Interviewer: The target is a pentapeptide repeat-containing protein from Ochrophyta, or possibly one domain of it: MSGAAFADGGNGGATSMANAKITTGGASTLQSGRTIAITRGVNLDRQDFSNQNLRGVAFQQSIVRDASFKNSNLFGSSFFDATLDGTDFENADMTQANVEMAQFNRANLKNAVVKEMYVSGSTLFEGVASIENSDWSDTMLRRDQTKYLCAHPTAKGTNPKTGVDTRESLMCPD

The starting design is a 70-residue minibinder: MSTFNGREFDDIQTEDAEMAAENGLMAIKRGSADNFDLTFESAVRTAEHPEDVPFVLALLPEAIEEDRKQ

How does it sit?

Designer: Two helices lie across a mostly looped surface. On the first, binder Glu15 and Asp16 pair with target Arg143 and Arg142, Met19 nestles beside them, and Asn23, Met26 and Arg30 gather around target Tyr118. The second covers target Phe80, Glu100 and Met101. All structures and outcomes here are computed, with nothing measured.

Interviewer: With this design as the baseline, the first round puts asparagine in place of both Ala27, which grazes target Tyr118, and Asp34, which has no stable contact. Is that likely to strengthen binding?

Designer: No, it probably weakens it greatly. Binder Asn27 hydrogen-bonds to Tyr118, Asn34 makes no lasting contact, and binder Leu38 leaves target Gln60. Either substitution could be responsible, and the new hydrogen bond does not rescue the pair.

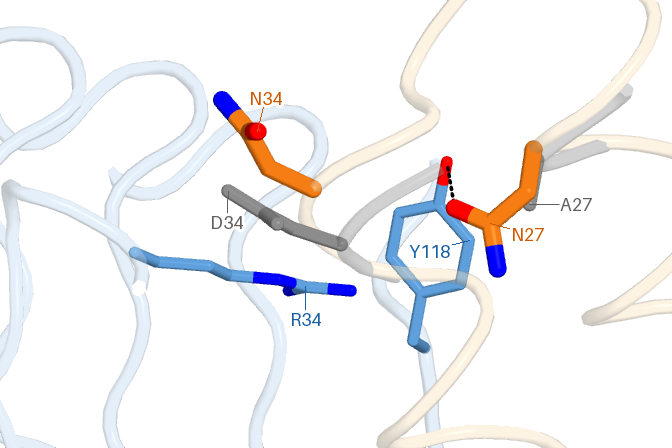
Asparagine in place of Ala27 and Asp34 near target Arg34 and Tyr118, with old side chains gray, new ones orange and target residues blue. Here and below, any dashes link polar atoms that lie close in one sampled model; the text follows the consensus of the predictions, so the two can differ.

Interviewer: Next come valine in place of Glu15, which lies against target Arg142 and Arg143, and arginine in place of Glu22, which rests on target Met140. Is predicted binding tightened or loosened?

Designer: Loosened, by the look of it. Arg22 still meets Met140, but Val15 loses the salt bridge and backbone hydrogen bond to Arg143. Removing acids near two target arginines plausibly hurts, though the substitutions' shares are unknown.

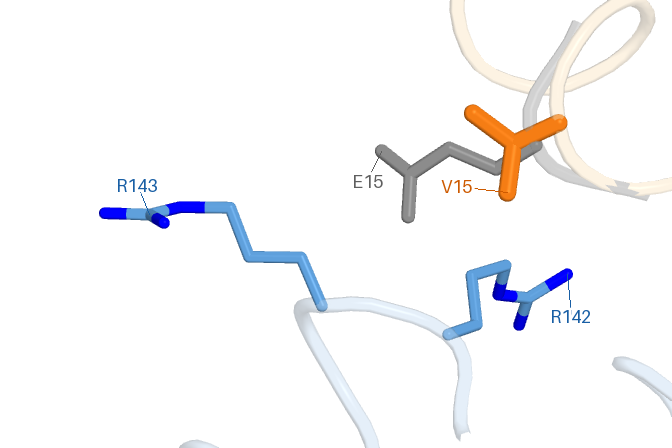
Valine in place of Glu15, with target Arg142 and Arg143.

Interviewer: Binder Met19 touches target Val119 through Gly121 and Met140 through Arg142. Say we engineered phenylalanine in its place. Gain, loss, or no real change?

Designer: A predicted loss. The ring keeps the Met140 side but gives up Val119 through Gly121, and binder Ile12 loses target Arg142. A rigid ring probably cannot follow this surface as flexible methionine does.

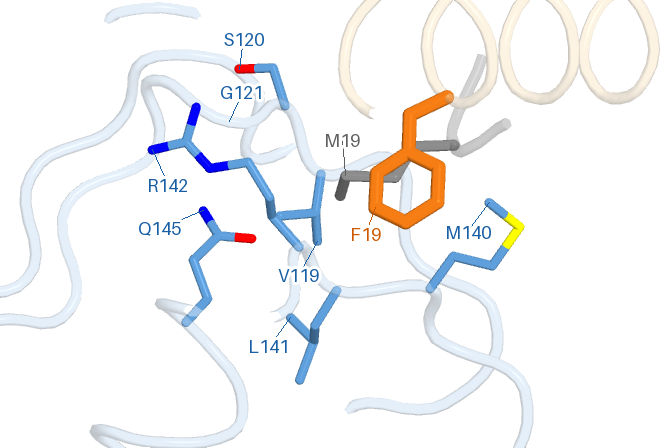
Phenylalanine in place of Met19, amid target Val119 through Gly121 and Met140 through Arg142.

Interviewer: Take glutamine in place of that same Met19, with tyrosine in place of Thr46, which skims target Met101 and Ser122. Harmful or helpful to the complex?

Designer: Harmful, the prediction says. Gln19 hydrogen-bonds to the backbone of target Val119, Gly121 and Met140, while Tyr46 reaches Gly121, Ser122 and Arg142. But position 19 no longer packs against Met140 through Arg142. Polar groups must shed water to bind, so the new bonds may not repay that loss, although the tyrosine could also be at fault.

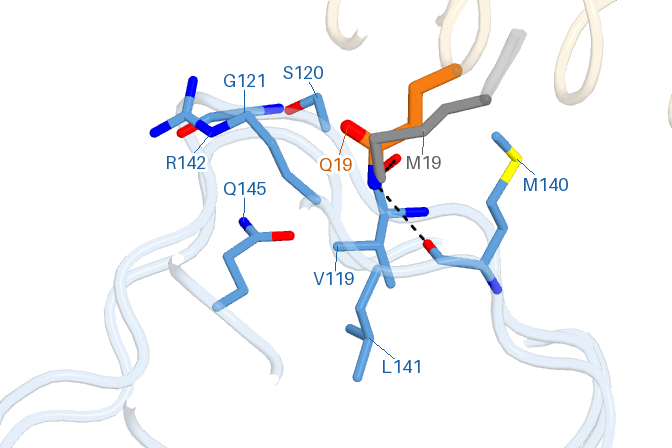
Glutamine in place of Met19, near target Val119, Gly121 and Met140.

Interviewer: Binder Asp37, in the second helix, has no consistent target partner. Does threonine in its place cost us anything?

Designer: No cost; predicted binding holds. Threonine finds no partner either, so this charge seems dispensable.

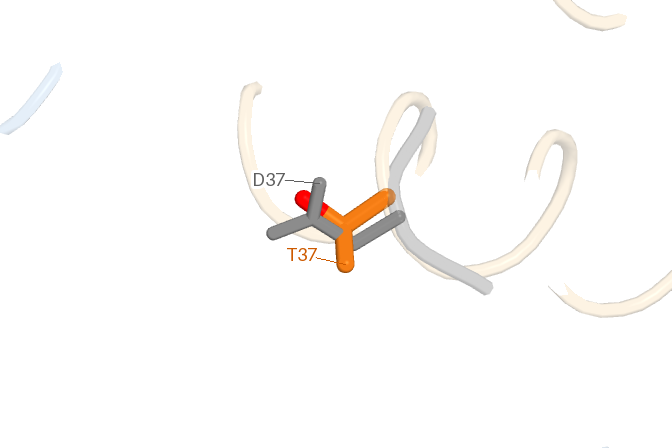
Threonine in place of Asp37, with the old binder overlaid on the new pose and no target residue close enough to draw.

Interviewer: Nearby, binder Asn35 hydrogen-bonds to target Asn98 and leans on Tyr118. With threonine in its place, would the design lose grip?

Designer: Yes, its grip is expected to loosen. Threonine keeps Tyr118 but loses the bond to Asn98, probably because its hydroxyl has less reach than the amide.

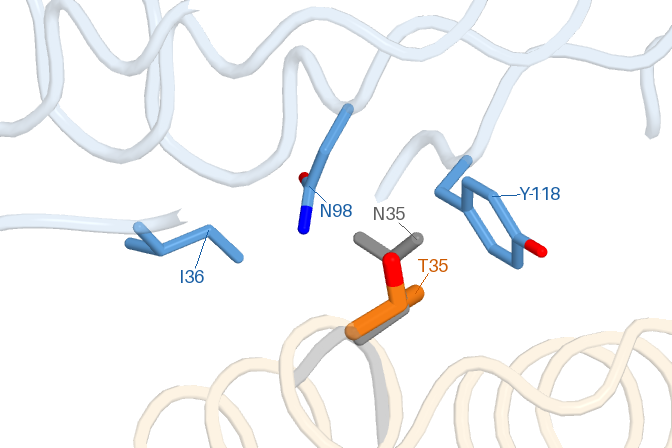
Threonine in place of Asn35, with target Asn98 and Tyr118.

Interviewer: Now leucine in place of Met19, between those two target stretches, and aspartate in place of Glu22, on target Met140. Are they likely to strengthen binding?

Designer: No, probably neutral. Leu19 keeps target Ser120 and Met140 through Arg142, while the shorter Asp22 only brushes Met140. Leucine seems a workable stand-in, being hydrophobic and still touching both sides. The baseline stays unchanged.

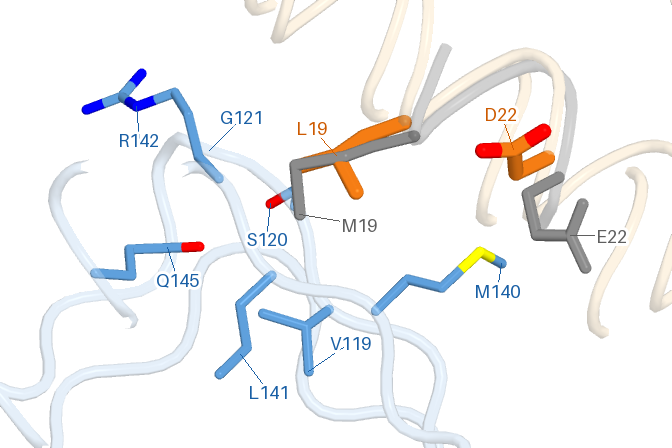
Leucine in place of Met19 and aspartate in place of Glu22, near target Ser120 and Met140 through Arg142.

Interviewer: With proline in place of Ala27, at the edge of target Tyr118, is modelled binding tightened or loosened?

Designer: Sharply loosened, by the look of it. No reliable pose emerges, so there are no contacts to read. Proline lacks the backbone hydrogen a helix needs, and may disrupt the one carrying binder Asn23, Met26 and Arg30.

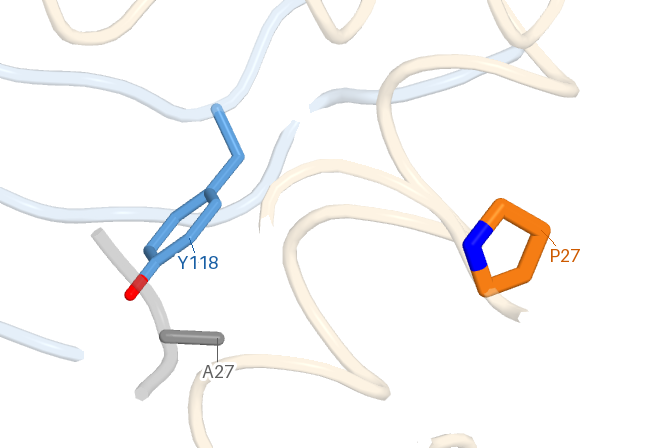
Proline in place of Ala27, overlaid on the earlier design's pose beside target Tyr118.

Interviewer: Binder Glu18 only just reaches target Met140. Say we engineered isoleucine in its place. Gain, loss, or no real change?

Designer: No real change is predicted. Isoleucine does settle against Met140, but extra hydrophobic contact there apparently adds little.

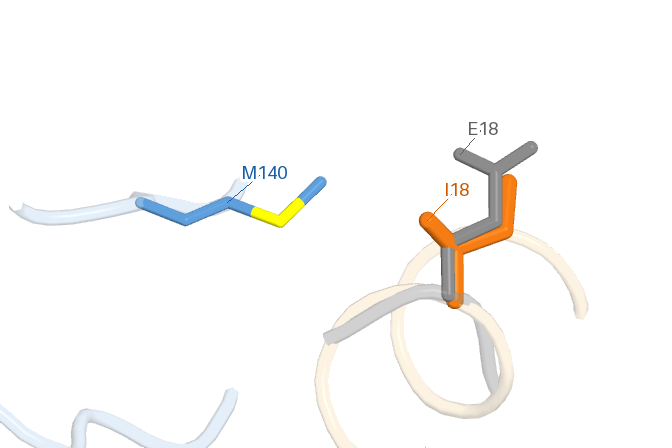
Isoleucine in place of Glu18, with target Met140.

Interviewer: Is valine in place of Met19, which spans the Ser120 and Met140 stretches of the target, harmful or helpful?

Designer: Harmful, as modelled. Valine keeps only Met140, and binder Glu15 ends up near the like-charged target Asp144. Valine looks too short, so being hydrophobic is apparently not enough.

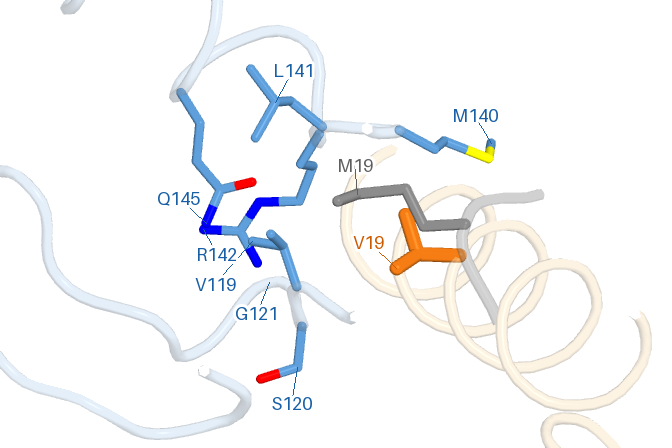
Valine in place of Met19, amid target Val119 through Gly121 and Met140 through Arg142.

Interviewer: Consider serine in place of Asp10, in a loop, and methionine in place of Phe40, in the second helix. Neither original holds a target contact. Does this round cost us anything?

Designer: No, it gains predicted binding, and both substitutions enter the baseline. Neither new residue engages the target, and binder Ser42 stops packing against target Glu100, so contacts don't explain the gain. The binder's own fold may benefit, through either substitution or both.

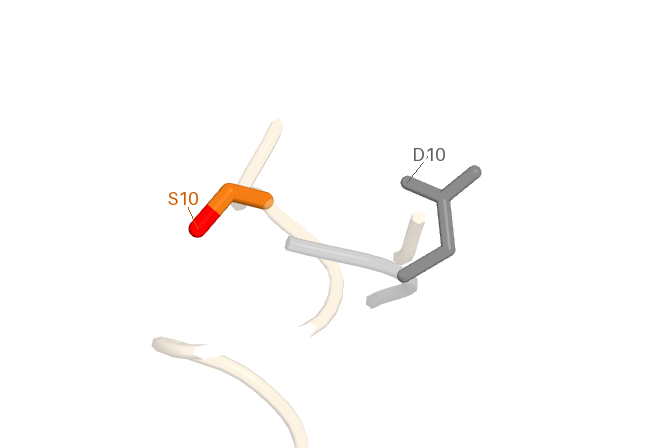
Serine in place of Asp10, with the old binder overlaid on the new pose and no target residue close enough to draw.

Interviewer: On that baseline, take glycine in place of Arg30 and leucine in place of Ser32. The arginine forms a salt bridge with target Glu116, hydrogen-bonds to its backbone and to Tyr118, and touches Gln96. The serine has no regular partner. Would the design lose grip?

Designer: Yes, its grip is expected to loosen. Neither replacement holds on to the target. Losing the arginine's network is the likeliest cause, though the leucine is not tested separately.

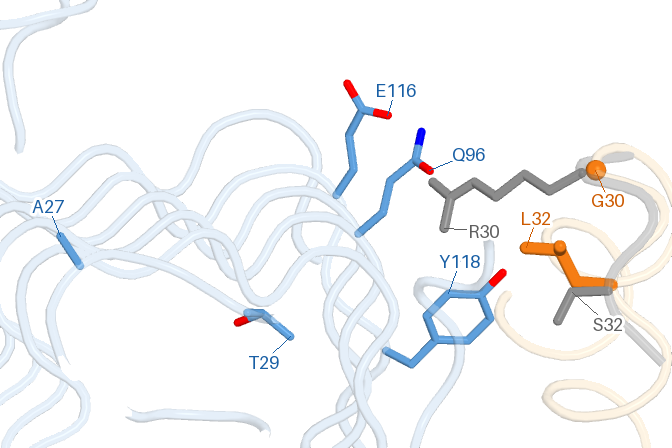
Glycine in place of Arg30 and leucine in place of Ser32, near target Gln96, Glu116 and Tyr118.

Interviewer: In this baseline, binder Asp34 forms a salt bridge with the target's Arg34. Is proline in place of the aspartate likely to strengthen binding?

Designer: No, it probably weakens it severely. The bridge disappears, the pose shifts, and binder Leu38 leaves target Gln60. Both rounds that replace Asp34 fare very badly, yet the starting design has no stable bridge here, so the aspartate may also help organize the start of the second helix.

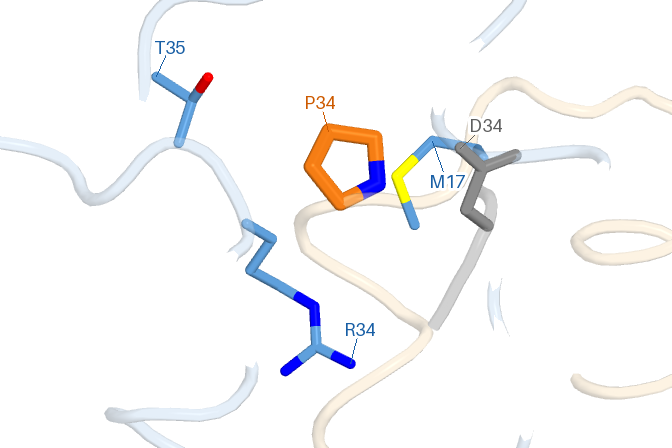
Proline in place of Asp34 near target Arg34, with the old binder overlaid on the new pose.

Interviewer: With lysine in place of Met26, which rests on target Tyr118, is predicted binding tightened or loosened?

Designer: Seemingly neither, so methionine stays. Lysine keeps Tyr118 and adds a hydrogen bond to the backbone of target Met117. Its long carbon chain probably does methionine's job against the ring.

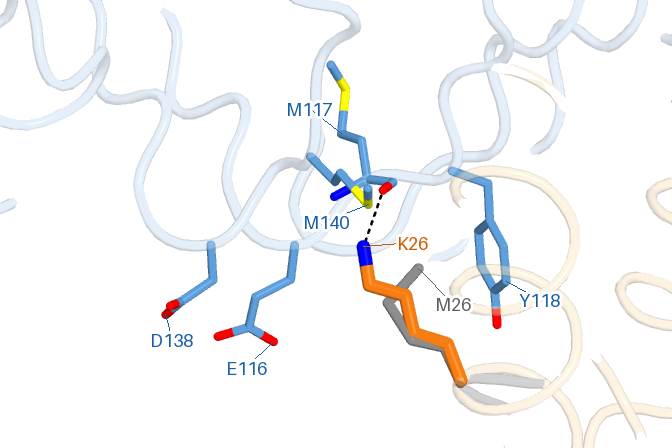
Lysine in place of Met26, with target Met117 and Tyr118.

Interviewer: Binder Glu41 lies against target Phe80. Say we engineered leucine in its place. Gain, loss, or no real change?

Designer: A large predicted loss. Leucine still meets Phe80, though binder Leu38 again leaves target Gln60. The contacts hardly explain so large a drop; perhaps this position needs a polar tip.

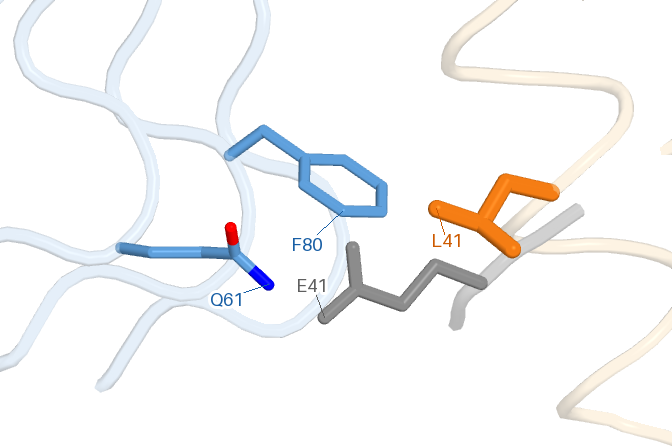
Leucine in place of Glu41, with target Gln61 and Phe80.

Interviewer: Binder Pro61 sits in the third helix, with no lasting target contact. Is alanine in its place harmful or helpful to the complex?

Designer: Very helpful, by the prediction, and it joins the baseline. Alanine makes no stable target contact either. It restores a backbone hydrogen and favors helix, so it may steady the fold behind the binding face.

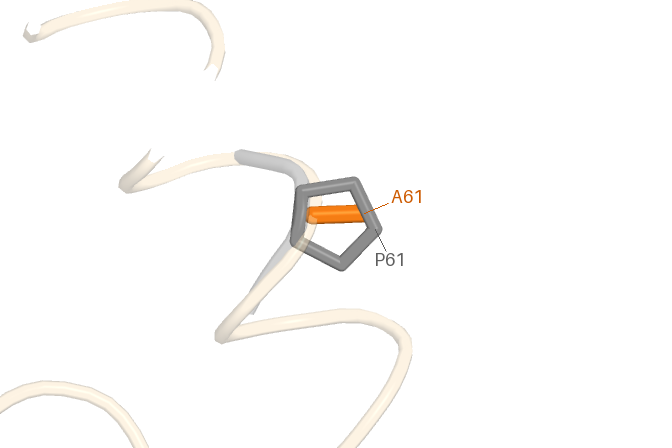
Alanine in place of Pro61, with no target residue close enough to draw.

Interviewer: Which design comes out best?

Designer: The one with serine in place of Asp10, methionine in place of Phe40 and alanine in place of Pro61. Its interface is confidently modelled, and it is predicted to bind far better than the start: MSTFNGREFSDIQTEDAEMAAENGLMAIKRGSADNFDLTMESAVRTAEHPEDVPFVLALLAEAIEEDRKQ

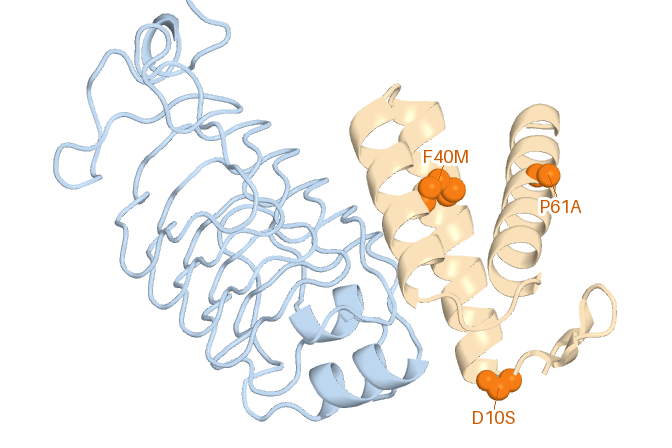
The whole final complex, with the target pale blue, the binder pale orange and side chains that differ from the start as orange spheres.

Interviewer: So what does this target want from a binder?

Designer: The predictions favor keeping acidic Glu15 and Asp16 by target Arg143 and Arg142, and a flexible hydrophobic residue at binder position 19, methionine or perhaps leucine. Around target Tyr118, they favor a long side chain at 26, Arg30 reaching target Glu116, and Asn35 reaching target Asn98. Binder Asp34 and Glu41 seem worth preserving too.

Other contacts persist but go untested: binder Asn23 and Thr39 hydrogen-bond to target Glu100, Leu38 and Ser42 cover target Phe80, and Arg45 pairs with target Asp81.

The predictions discourage phenylalanine or valine at 19, leucine at 41, and proline at 27, 34 or 61. Added contacts alone bring no predicted gain. The improvements come from positions without stable target contacts, which suggests preserving the binding face and refining the fold that supports it.